The target is an acyltransferase from Parahaliea maris.

Target sequence: MYGMNTAKILIWSLARVLPGHPIKTFTGRVRCRIGQKLVKEASPESIFAERLDLRGFDVKLGKLSGLGYDCLVITAGSHIHIGDRVTMGPRCTLVCNTHHFSVQGSEWVDSPSSKPIVIGDECFIATGATILGGVSIGSRSIVAAGAVVTEDVPPNSFVAGVPATVKRTTTPDRHHSNYKNCEENASSG

Starting binder sequence: MISVDRVRVFEDEDGNVYFLVRVRTEDQAGFVFFDEDGNVLEPDAFDELAEEANGDGAVRVSDADEEDIDFMTEEVEAFDEDELDELIEQMYS

Predicted structure:
Amino acid sequence: MYGMNTAKILIWSLARVLPGHPIKTFTGRVRCRIGQKLVKEASPESIFAERLDLRGFDVKLGKLSGLGYDCLVITAGSHIHIGDRVTMGPRCTLVCNTHHFSVQGSEWVDSPSSKPIVIGDECFIATGATILGGVSIGSRSIVAAGAVVTEDVPPNSFVAGVPATVKRTTTPDRHHSNYKNCEENASSG
Amino acid sequence: MISVDRVRVFEDEDGNVYFLVRVRTEDQAGFVFFDEDGNVLEPDAFDELAEEANGDGAVRVSDADEEDIDFMTEEVEAFDEDELDELIEQMYS
């Protein structure tokens, strides 16, 4: 027990099960207000979705950003900084710590390590993505569903896979606002 | 108040085109996913597209041009704020 988080853990264990839309319902707004007060810094416009599991409170959460339904957040003595206008889908995992185990004599030795996570503005973190400690995700990037991000992501990138890699971005062959019949509706004008 | 902040264009292996649109209402901001015809797609559809990208990366992503932005702006502005708020909420649920 590292001292002052015990009260916060208890409070959040109760708040996280308050039901309802974070904005449209009273109980959802109460949940978000409680989350905003418990973390290190949060915009009053930030969203704390139902059943979000906070296991550390050194979190900064920017304007119009949210932590999604059933997400897991573990700071483990490090910190997490999430910028403005970040969308996070359900069941994402942000975990700052790693355990390294070795054997000395007749005992195993746990050597934990914890590094921060930074998510830039306007990122989209899709369903079930995992972000490991030490990762910085550049602004306006998209993390694909189920991806496991183990390395920094440049701005304006789409990453996918386990481990996640930056995917190439290309302009579609046709230049159009129209999407139906692959006809040439010259939108290059 | 409803606004469109950004439109990203996705193209799958079969040449199907999709739009991931960042939108804002008075109360919140988030993403809505559309097919090329402007129909709203469920979050599961984006997850399926991402599964393709997790494979060999055949999915292509780019910023939308002005015509696609204009199209998506028209489609998004056809919703009222309550409807759009519900769509945004699905990405958090």
């Amino acid at each position: 027990m590292y001292g002052m988080n015990t009260a916060k853990i208890l409070i959040w264990s109760l708040a996280r099960v308050l039901p309802g839309h974070p904005i449209k319902t009273f109980t959802g707004r109460v949940r978000c207000r409680i989350g905003q007060k418990l973390v290190k810094e949060a915009s009053p416009e930030s969203i704390f979705a139902e059943r979000l599991d906070l296991r550390g409170f050194d979190v900064k959460l920017g304007k119009l950003s949210g932590l999604g339904y059933d997400c897991l957040v573990i700071t483990a003595g490090s910190h997490i900084h999430i910028g403005d206008r970040v969308t996070m889908g359900p069941r994402c995992t942000l975990v700052c710590n790693t355990h390294h185990f070795s054997v000395q004599g007749s005992e195993w030795v746990d050597s934990p390590s914890s590094k921060p996570i930074v998510i830039g503005d306007e990122c989209f973190i899709a369903t079930g993505a995992t972000i490991l400690g030490g990762v910085s995700i550049g602004s306006r990037s998209i993390v694909a569903a189920g991806a496991v991000v183990t390395e920094d992501v440049p701005p304006n990138s789409f990453v996918a896979g386990v481990p996640a890699t930056v995917k190439r971005t290309t302009t579609p062959d046709r230049h159009h606002s129209n999407y139906k019949n692959c006809e040439e509706n010259a939108s290059s004008g | 108040m409803i606004s469109v902040d950004r439109v990203r264009v996705f193209e799958d292996e079969d040449g199907n085109v999709y739009f991931l649109v960042r939108v804002r209402t008075e109360d919140q901001a988030g993403f809505v996913f559309f097919d090329e015809d402007g129909n709203v797609l469920e979050p599961d559809a984006f997850d399926e597209l991402a599964e393709e990208a997790n494979g060999d990366g055949a999915v292509r992503v780019s910023d939308a041009d002005e015509e696609d932005i204009d199209f998506m702006t028209e489609e998004v502005e056809a919703f009222d704020e309550d409807e759009l708020d519900e769509l945004i909420e699905q990405m958090y649920s």

All structures and binding outcomes here are predicted by computation, and none comes from an experiment.

## Candidate 1: E67L/F71Y

Binder residues E67 and F71 sit in helix 2, and neither has a steady contact with the target. With E67L/F71Y, computed binding drops sharply. The variant cannot be placed reliably on the target, and the old contacts do not explain why. The starting design remains the incumbent, the best design so far.

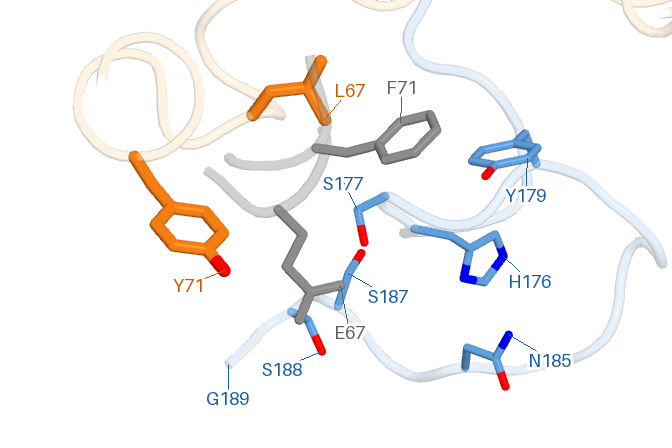
E67L/F71Y overlaid on the earlier pose near target H176, S177 and Y179, with old side chains gray, new ones orange and target residues blue. Each close-up shows one of several predicted models, with close polar atoms joined by dashes; the description keeps to bonds found in a majority of the models.

## Candidate 2: A29I/F31A

In the binder's strand 3, A29 rests against target L64, and F31 against target T87 and F124. A29I/F31A is expected to hurt a great deal and is dropped. Its position on the target is uncertain. Alanine probably leaves a gap where the ring lay, or isoleucine may crowd L64.

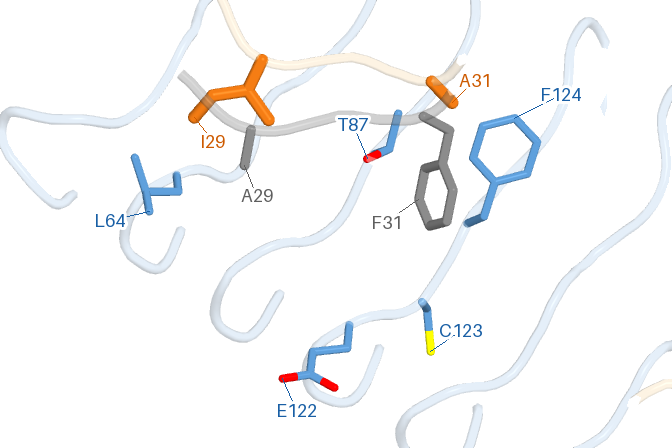
A29I/F31A with target L64, T87 and F124.

## Candidate 3: R6N/R60D

Binder R6, in strand 1, lies against the like-charged target R140 and hydrogen-bonds to target N156. R60, in strand 4, only grazes target T170. Predicted binding is reduced by R6N/R60D, so the incumbent stands. No dependable pose emerges. R6's contacts may be worth more than its repulsion costs, though R60D could equally be responsible.

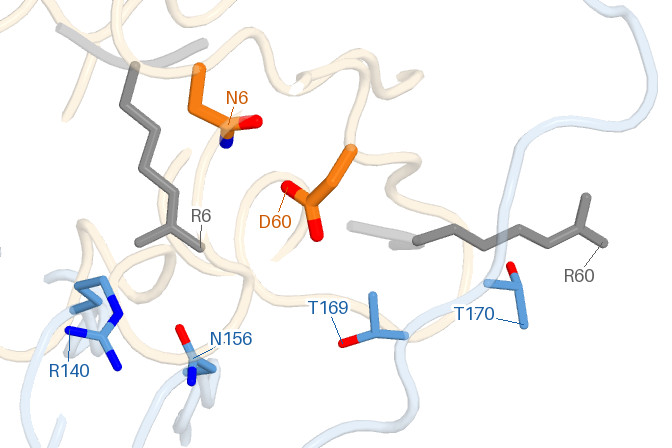
R6N/R60D overlaid on the earlier pose, beside target R140, N156 and T170.

## Candidate 4: D27L/D65V

Both binder aspartates are in loops, D27 brushing target I23 and L64, and D65 brushing target H175. D27L/D65V brings a large predicted loss and is discarded. The modelled complex is unreliable, and such faint contacts explain little. Aspartate often stabilizes turns, so the loops themselves may suffer.

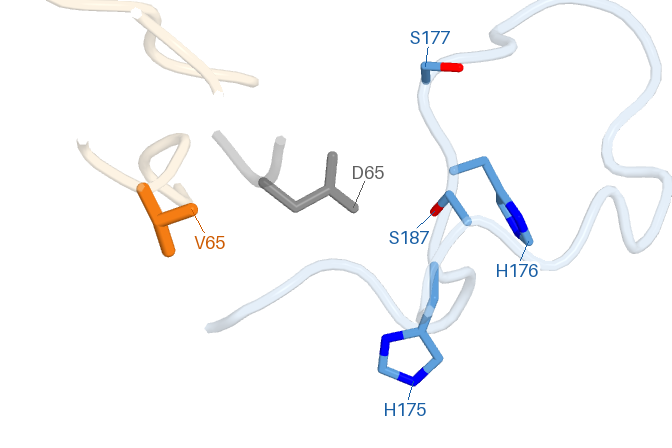
D65V overlaid on the earlier pose, near target H175 and H176.

## Candidate 5: D65E/F71T

Binder D65 has only its light touch on target H175, and F71 has no lasting target contact. D65E/F71T is predicted to be very harmful, and neither swap is kept. The binder finds no clear placement. Both replacements of F71 have accompanied losses, which might reflect a role in the binder's fold, but neither is tested alone.

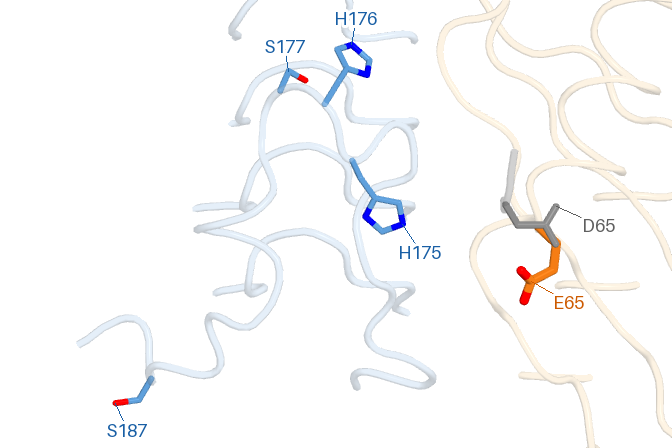
D65E with target H175, H176 and S177.

## Candidate 6: R22F/E67K

Binder R22, in strand 2, hydrogen-bonds to the backbone of target R85 and lies against that residue despite their shared charge. E67 has no steady partner. Computed binding goes far down with R22F/E67K, leaving the incumbent in place. There is no trustworthy pose to inspect. Phenylalanine may suit this charged patch poorly, but the charge reversal at 67 clouds the reading.

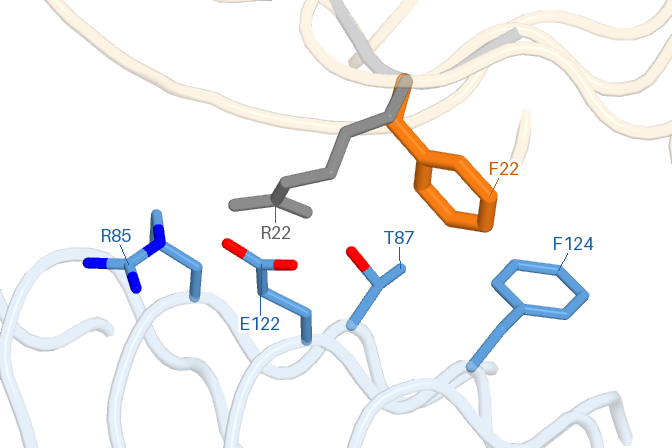
R22F overlaid on the earlier pose, beside target R85 and E122.

## Candidate 7: E36R/A50P

Binder E36 is a loop residue without steady target contacts, while A50, in helix 1, nestles against target A144 and A145. E36R/A50P is expected to hurt badly and is rejected. The pose becomes uncertain. Proline is the likelier culprit, since it lacks the backbone NH that a helix needs and could distort this one where it meets the target.

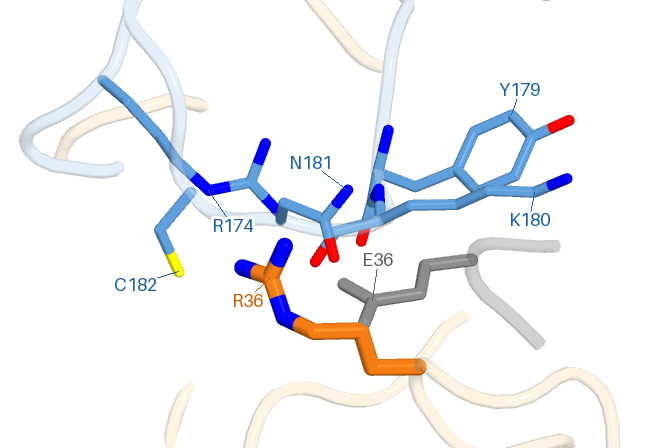
E36R overlaid on the earlier pose, near target R174, Y179 and K180.

## Candidate 8: D5N/R22Q

Binder D5, in strand 1, has no regular target contact, and R22 leans on target R85 and bonds to its backbone. The result of D5N/R22Q is a large predicted gain, and this candidate becomes the incumbent.

N5 now hydrogen-bonds to target E122, and Q22 rests against the same glutamate. Elsewhere, binder A29 reaches target R85, binder E67 forms a salt bridge with target K180, and binder E89 exchanges its hydrogen bond to target H21 for contact with P22. Each swap plausibly eases a repulsion, by removing a negative charge near E122 or a positive one near R85. This candidate cannot separate their contributions.

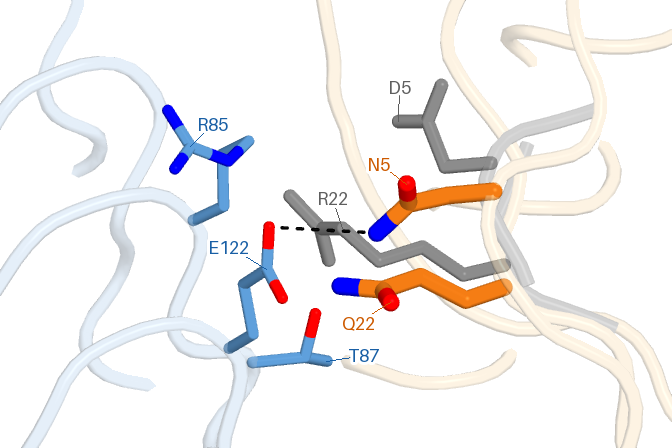
D5N/R22Q with target R85, T87 and E122.

## Candidate 9: R6L/E67F

In the incumbent, binder R6 still touches target R140 and bonds to N156, while E67 pairs with target K180. Predicted binding is greatly reduced by R6L/E67F, which is set aside. No convincing complex is modelled. Neither hydrophobic replacement can make the polar bond of the residue it displaces, which may account for the loss.

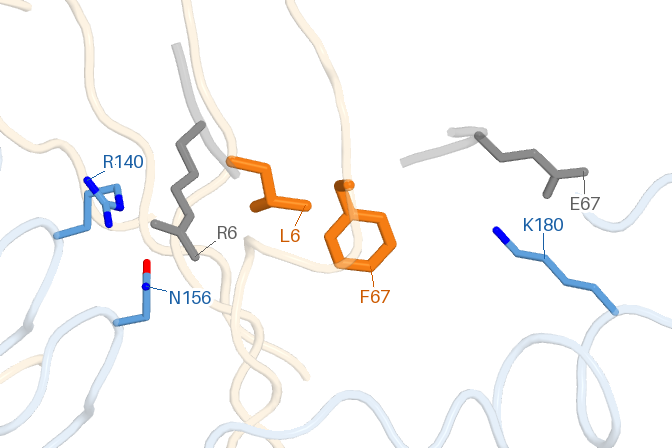
R6L/E67F overlaid on the earlier pose, with target R140, N156 and K180.

## Candidate 10: Q22R/Q28M

Binder Q22 contacts target E122, and the loop residue Q28 contacts target I23. With Q22R/Q28M, predicted binding is improved, and both swaps enter the incumbent.

The restored R22 is again near target R85, but now makes a salt bridge with E122. M28 spans target H21 and I23, a surface that should suit its flexible, nonpolar chain. Binder helix 3 rearranges its contacts with target H21 and K24, and binder E67 loses its bridge to target K180. Either swap could drive the gain. The design now differs from the start only by D5N/Q28M, so glutamine at 22 is not needed to beat the start.

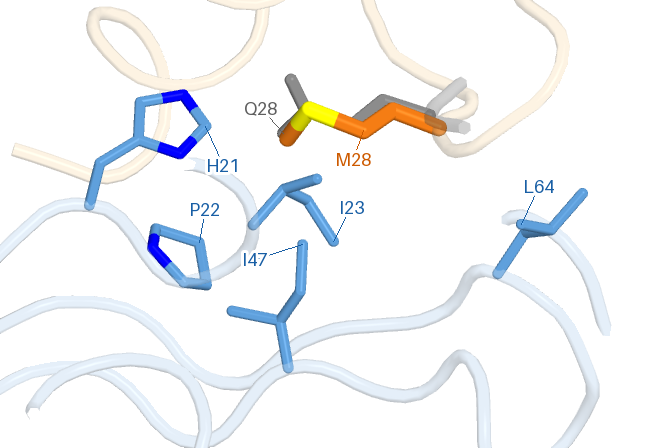
Q28M with target H21, P22 and I23.

## Candidate 11: R6T/F46L

Binder R6 retains its contacts with target R140 and N156, and F46, in helix 1, covers target F124 and A126. Computed binding falls steeply with R6T/F46L, and the incumbent holds.

T6 merely skims target E122, and L46 keeps F124 but loses A126. Binder R8 and F10 also slip off target I142 and F158, respectively. New polar bonds, from binder R22 to target L64's backbone and binder R24 to target E45, apparently do not compensate. The shorter side chains seem to let the binder shift off its hydrophobic seat.

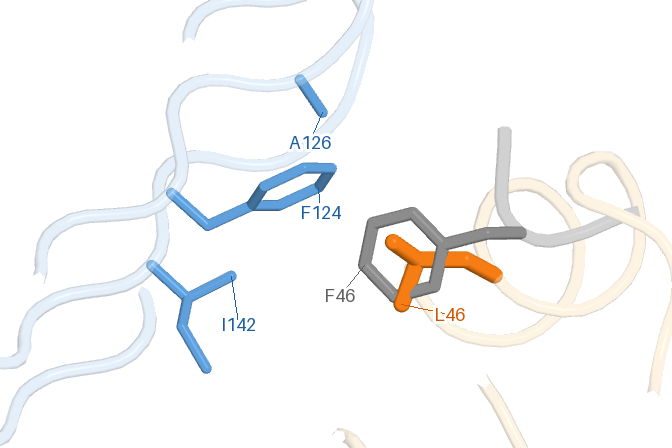
F46L with target F124, A126 and I142.

## Candidate 12: R6F/F31L

Binder R6 adjoins target R140 and N156, while F31 lies across target T87, C123 and F124. R6F/F31L is predicted to be strongly harmful and goes no further. Its placement is unresolved. As in candidate 2, a smaller residue at 31 may underfill the patch, though R6's hydrogen-bonding group is also gone.

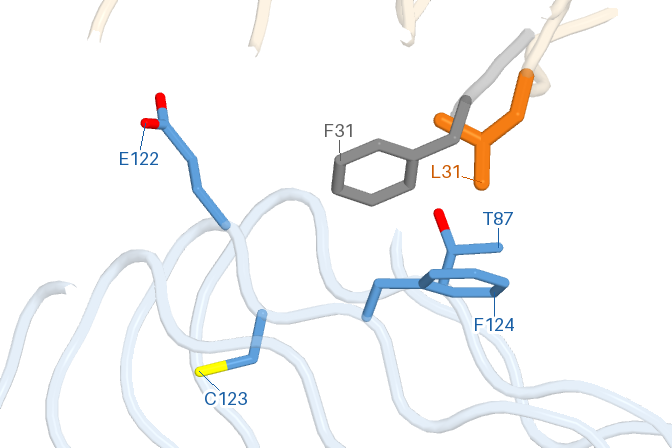
F31L with target T87, C123 and F124.

## Candidate 13: R8Q/D47S/N54I

Binder R8, in strand 1, hydrogen-bonds to target R140's backbone and touches I142. In helix 1, D47 bonds to target T127, and N54 to the backbone of target A145 and G161. R8Q/D47S/N54I gives a heavy predicted loss and is not adopted. The model yields no firm pose. Isoleucine cannot replace N54's side-chain bonds, and the shorter glutamine and serine may not reach their partners.

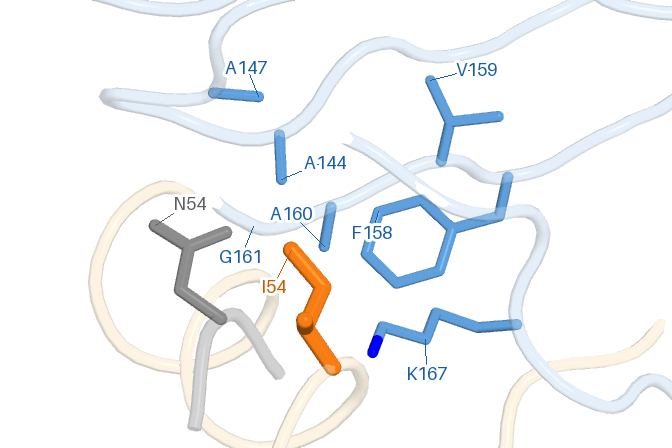
N54I overlaid on the earlier pose, near target A144, A160 and G161.

## Candidate 14: A50S/E51R/V61I

In binder helix 1, A50 touches target A144 and E51 grazes A145. V61, in strand 4, contacts target F158 and makes a backbone hydrogen bond with T170. A50S/E51R/V61I is expected to help, and all three swaps join the incumbent.

S50 fits against target A144 and A145 and hydrogen-bonds to A145's backbone. I61 keeps F158 and reaches target R168, though the T170 bond disappears. R51 has no steady contact, and binder D68 loses a salt bridge with target R174. A small hydroxyl beside exposed backbone and slightly more bulk near F158 are both plausible reasons, but neither is isolated.

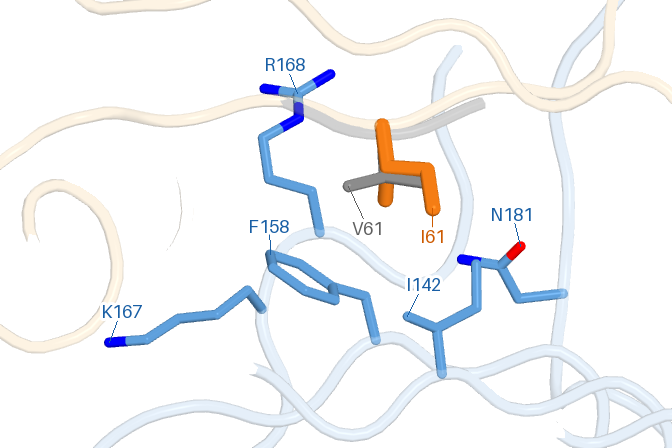
V61I with target I142, F158 and R168.

## Candidate 15: R6L/A64M

Binder R6 is now simply near the like-charged target R140, and A64, in a loop, has no steady target contact. With R6L/A64M, computed binding goes down by a wide margin, and the incumbent stays. The variant has no well-defined pose. These contacts do not explain the loss, since removing R6 should relieve a repulsion.

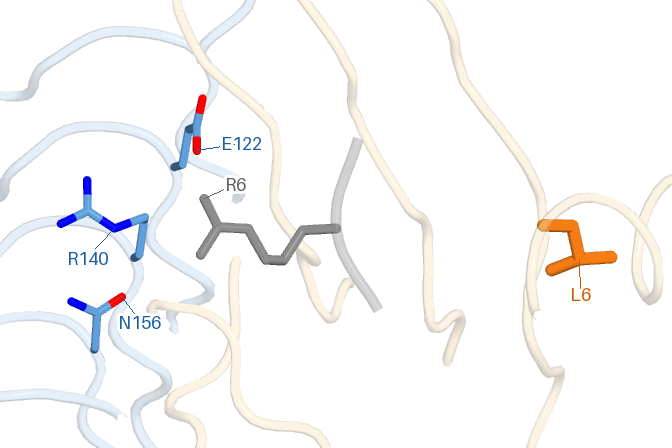
R6L overlaid on the earlier pose, near target E122, R140 and N156.

## Candidate 16: L20F/A53L

Binder L20, in strand 2, sits against target F124 and I142, and A53, in helix 1, against target F158. L20F/A53L is expected to hurt and is not retained.

Both larger residues keep the same partners. Binder N54 gains contact with target A160 and binder E67 with target H176, while binder I61 loses target R168. These sites may already be full, so that extra bulk only nudges the binder.

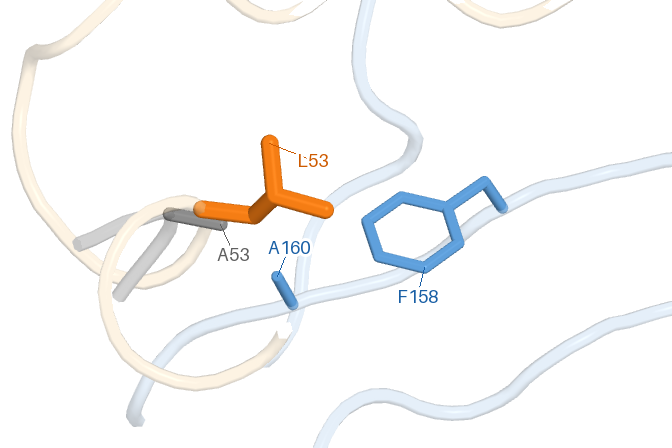
A53L with target F158 and A160.

## What the predictions favor

The best design overall is candidate 14, which carries D5N/Q28M/A50S/E51R/V61I. Its predicted binding is far better than the start's, and its interface is modelled with confidence.

Final binder sequence: MISVNRVRVFEDEDGNVYFLVRVRTEDMAGFVFFDEDGNVLEPDAFDELSREANGDGAVRISDADEEDIDFMTEEVEAFDEDELDELIEQMYS

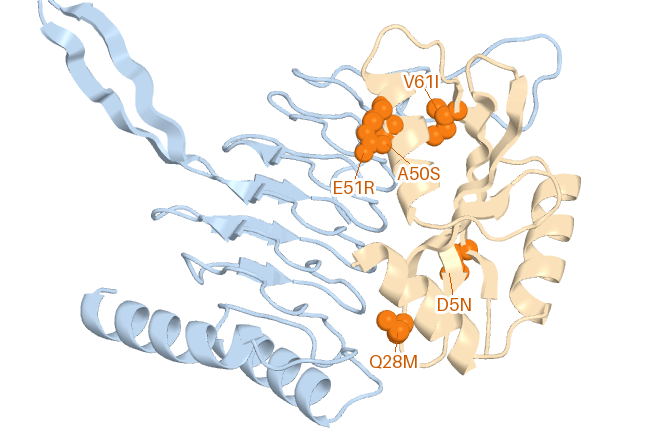
The final complex, with the target pale blue, the binder pale orange and side chains that differ from the start as orange spheres.

The predictions favor hydrophobic cover for target F124, I142 and F158, supplied by binder F10, L20, F31, F46, A53, I61 and M91. They support rings at 31 and 46 and modest sizes at 20 and 53. At the edge, binder M28 covers target H21 and I23, and binder Y92, never varied, fits against target G66 to Y69.

Around this core, the modelled interface relies on well-placed polar groups: binder R8 for target R140's backbone, D47 for target T127, a small S50 for target A145's backbone, and N54 for the backbone of target A145 and G161. Near target E122, the favored combination is arginine at 22 and neutral asparagine at 5, although N5 makes no steady contact in the final model.

The predictions argue against proline in helix 1, hydrophobic replacements for hydrogen-bonding residues, and replacing binder R6, which accompanies a loss every time despite the nearby like charge. Swaps at positions with little target contact are not necessarily harmless either. Because every candidate combines swaps, these preferences for single positions remain inferences.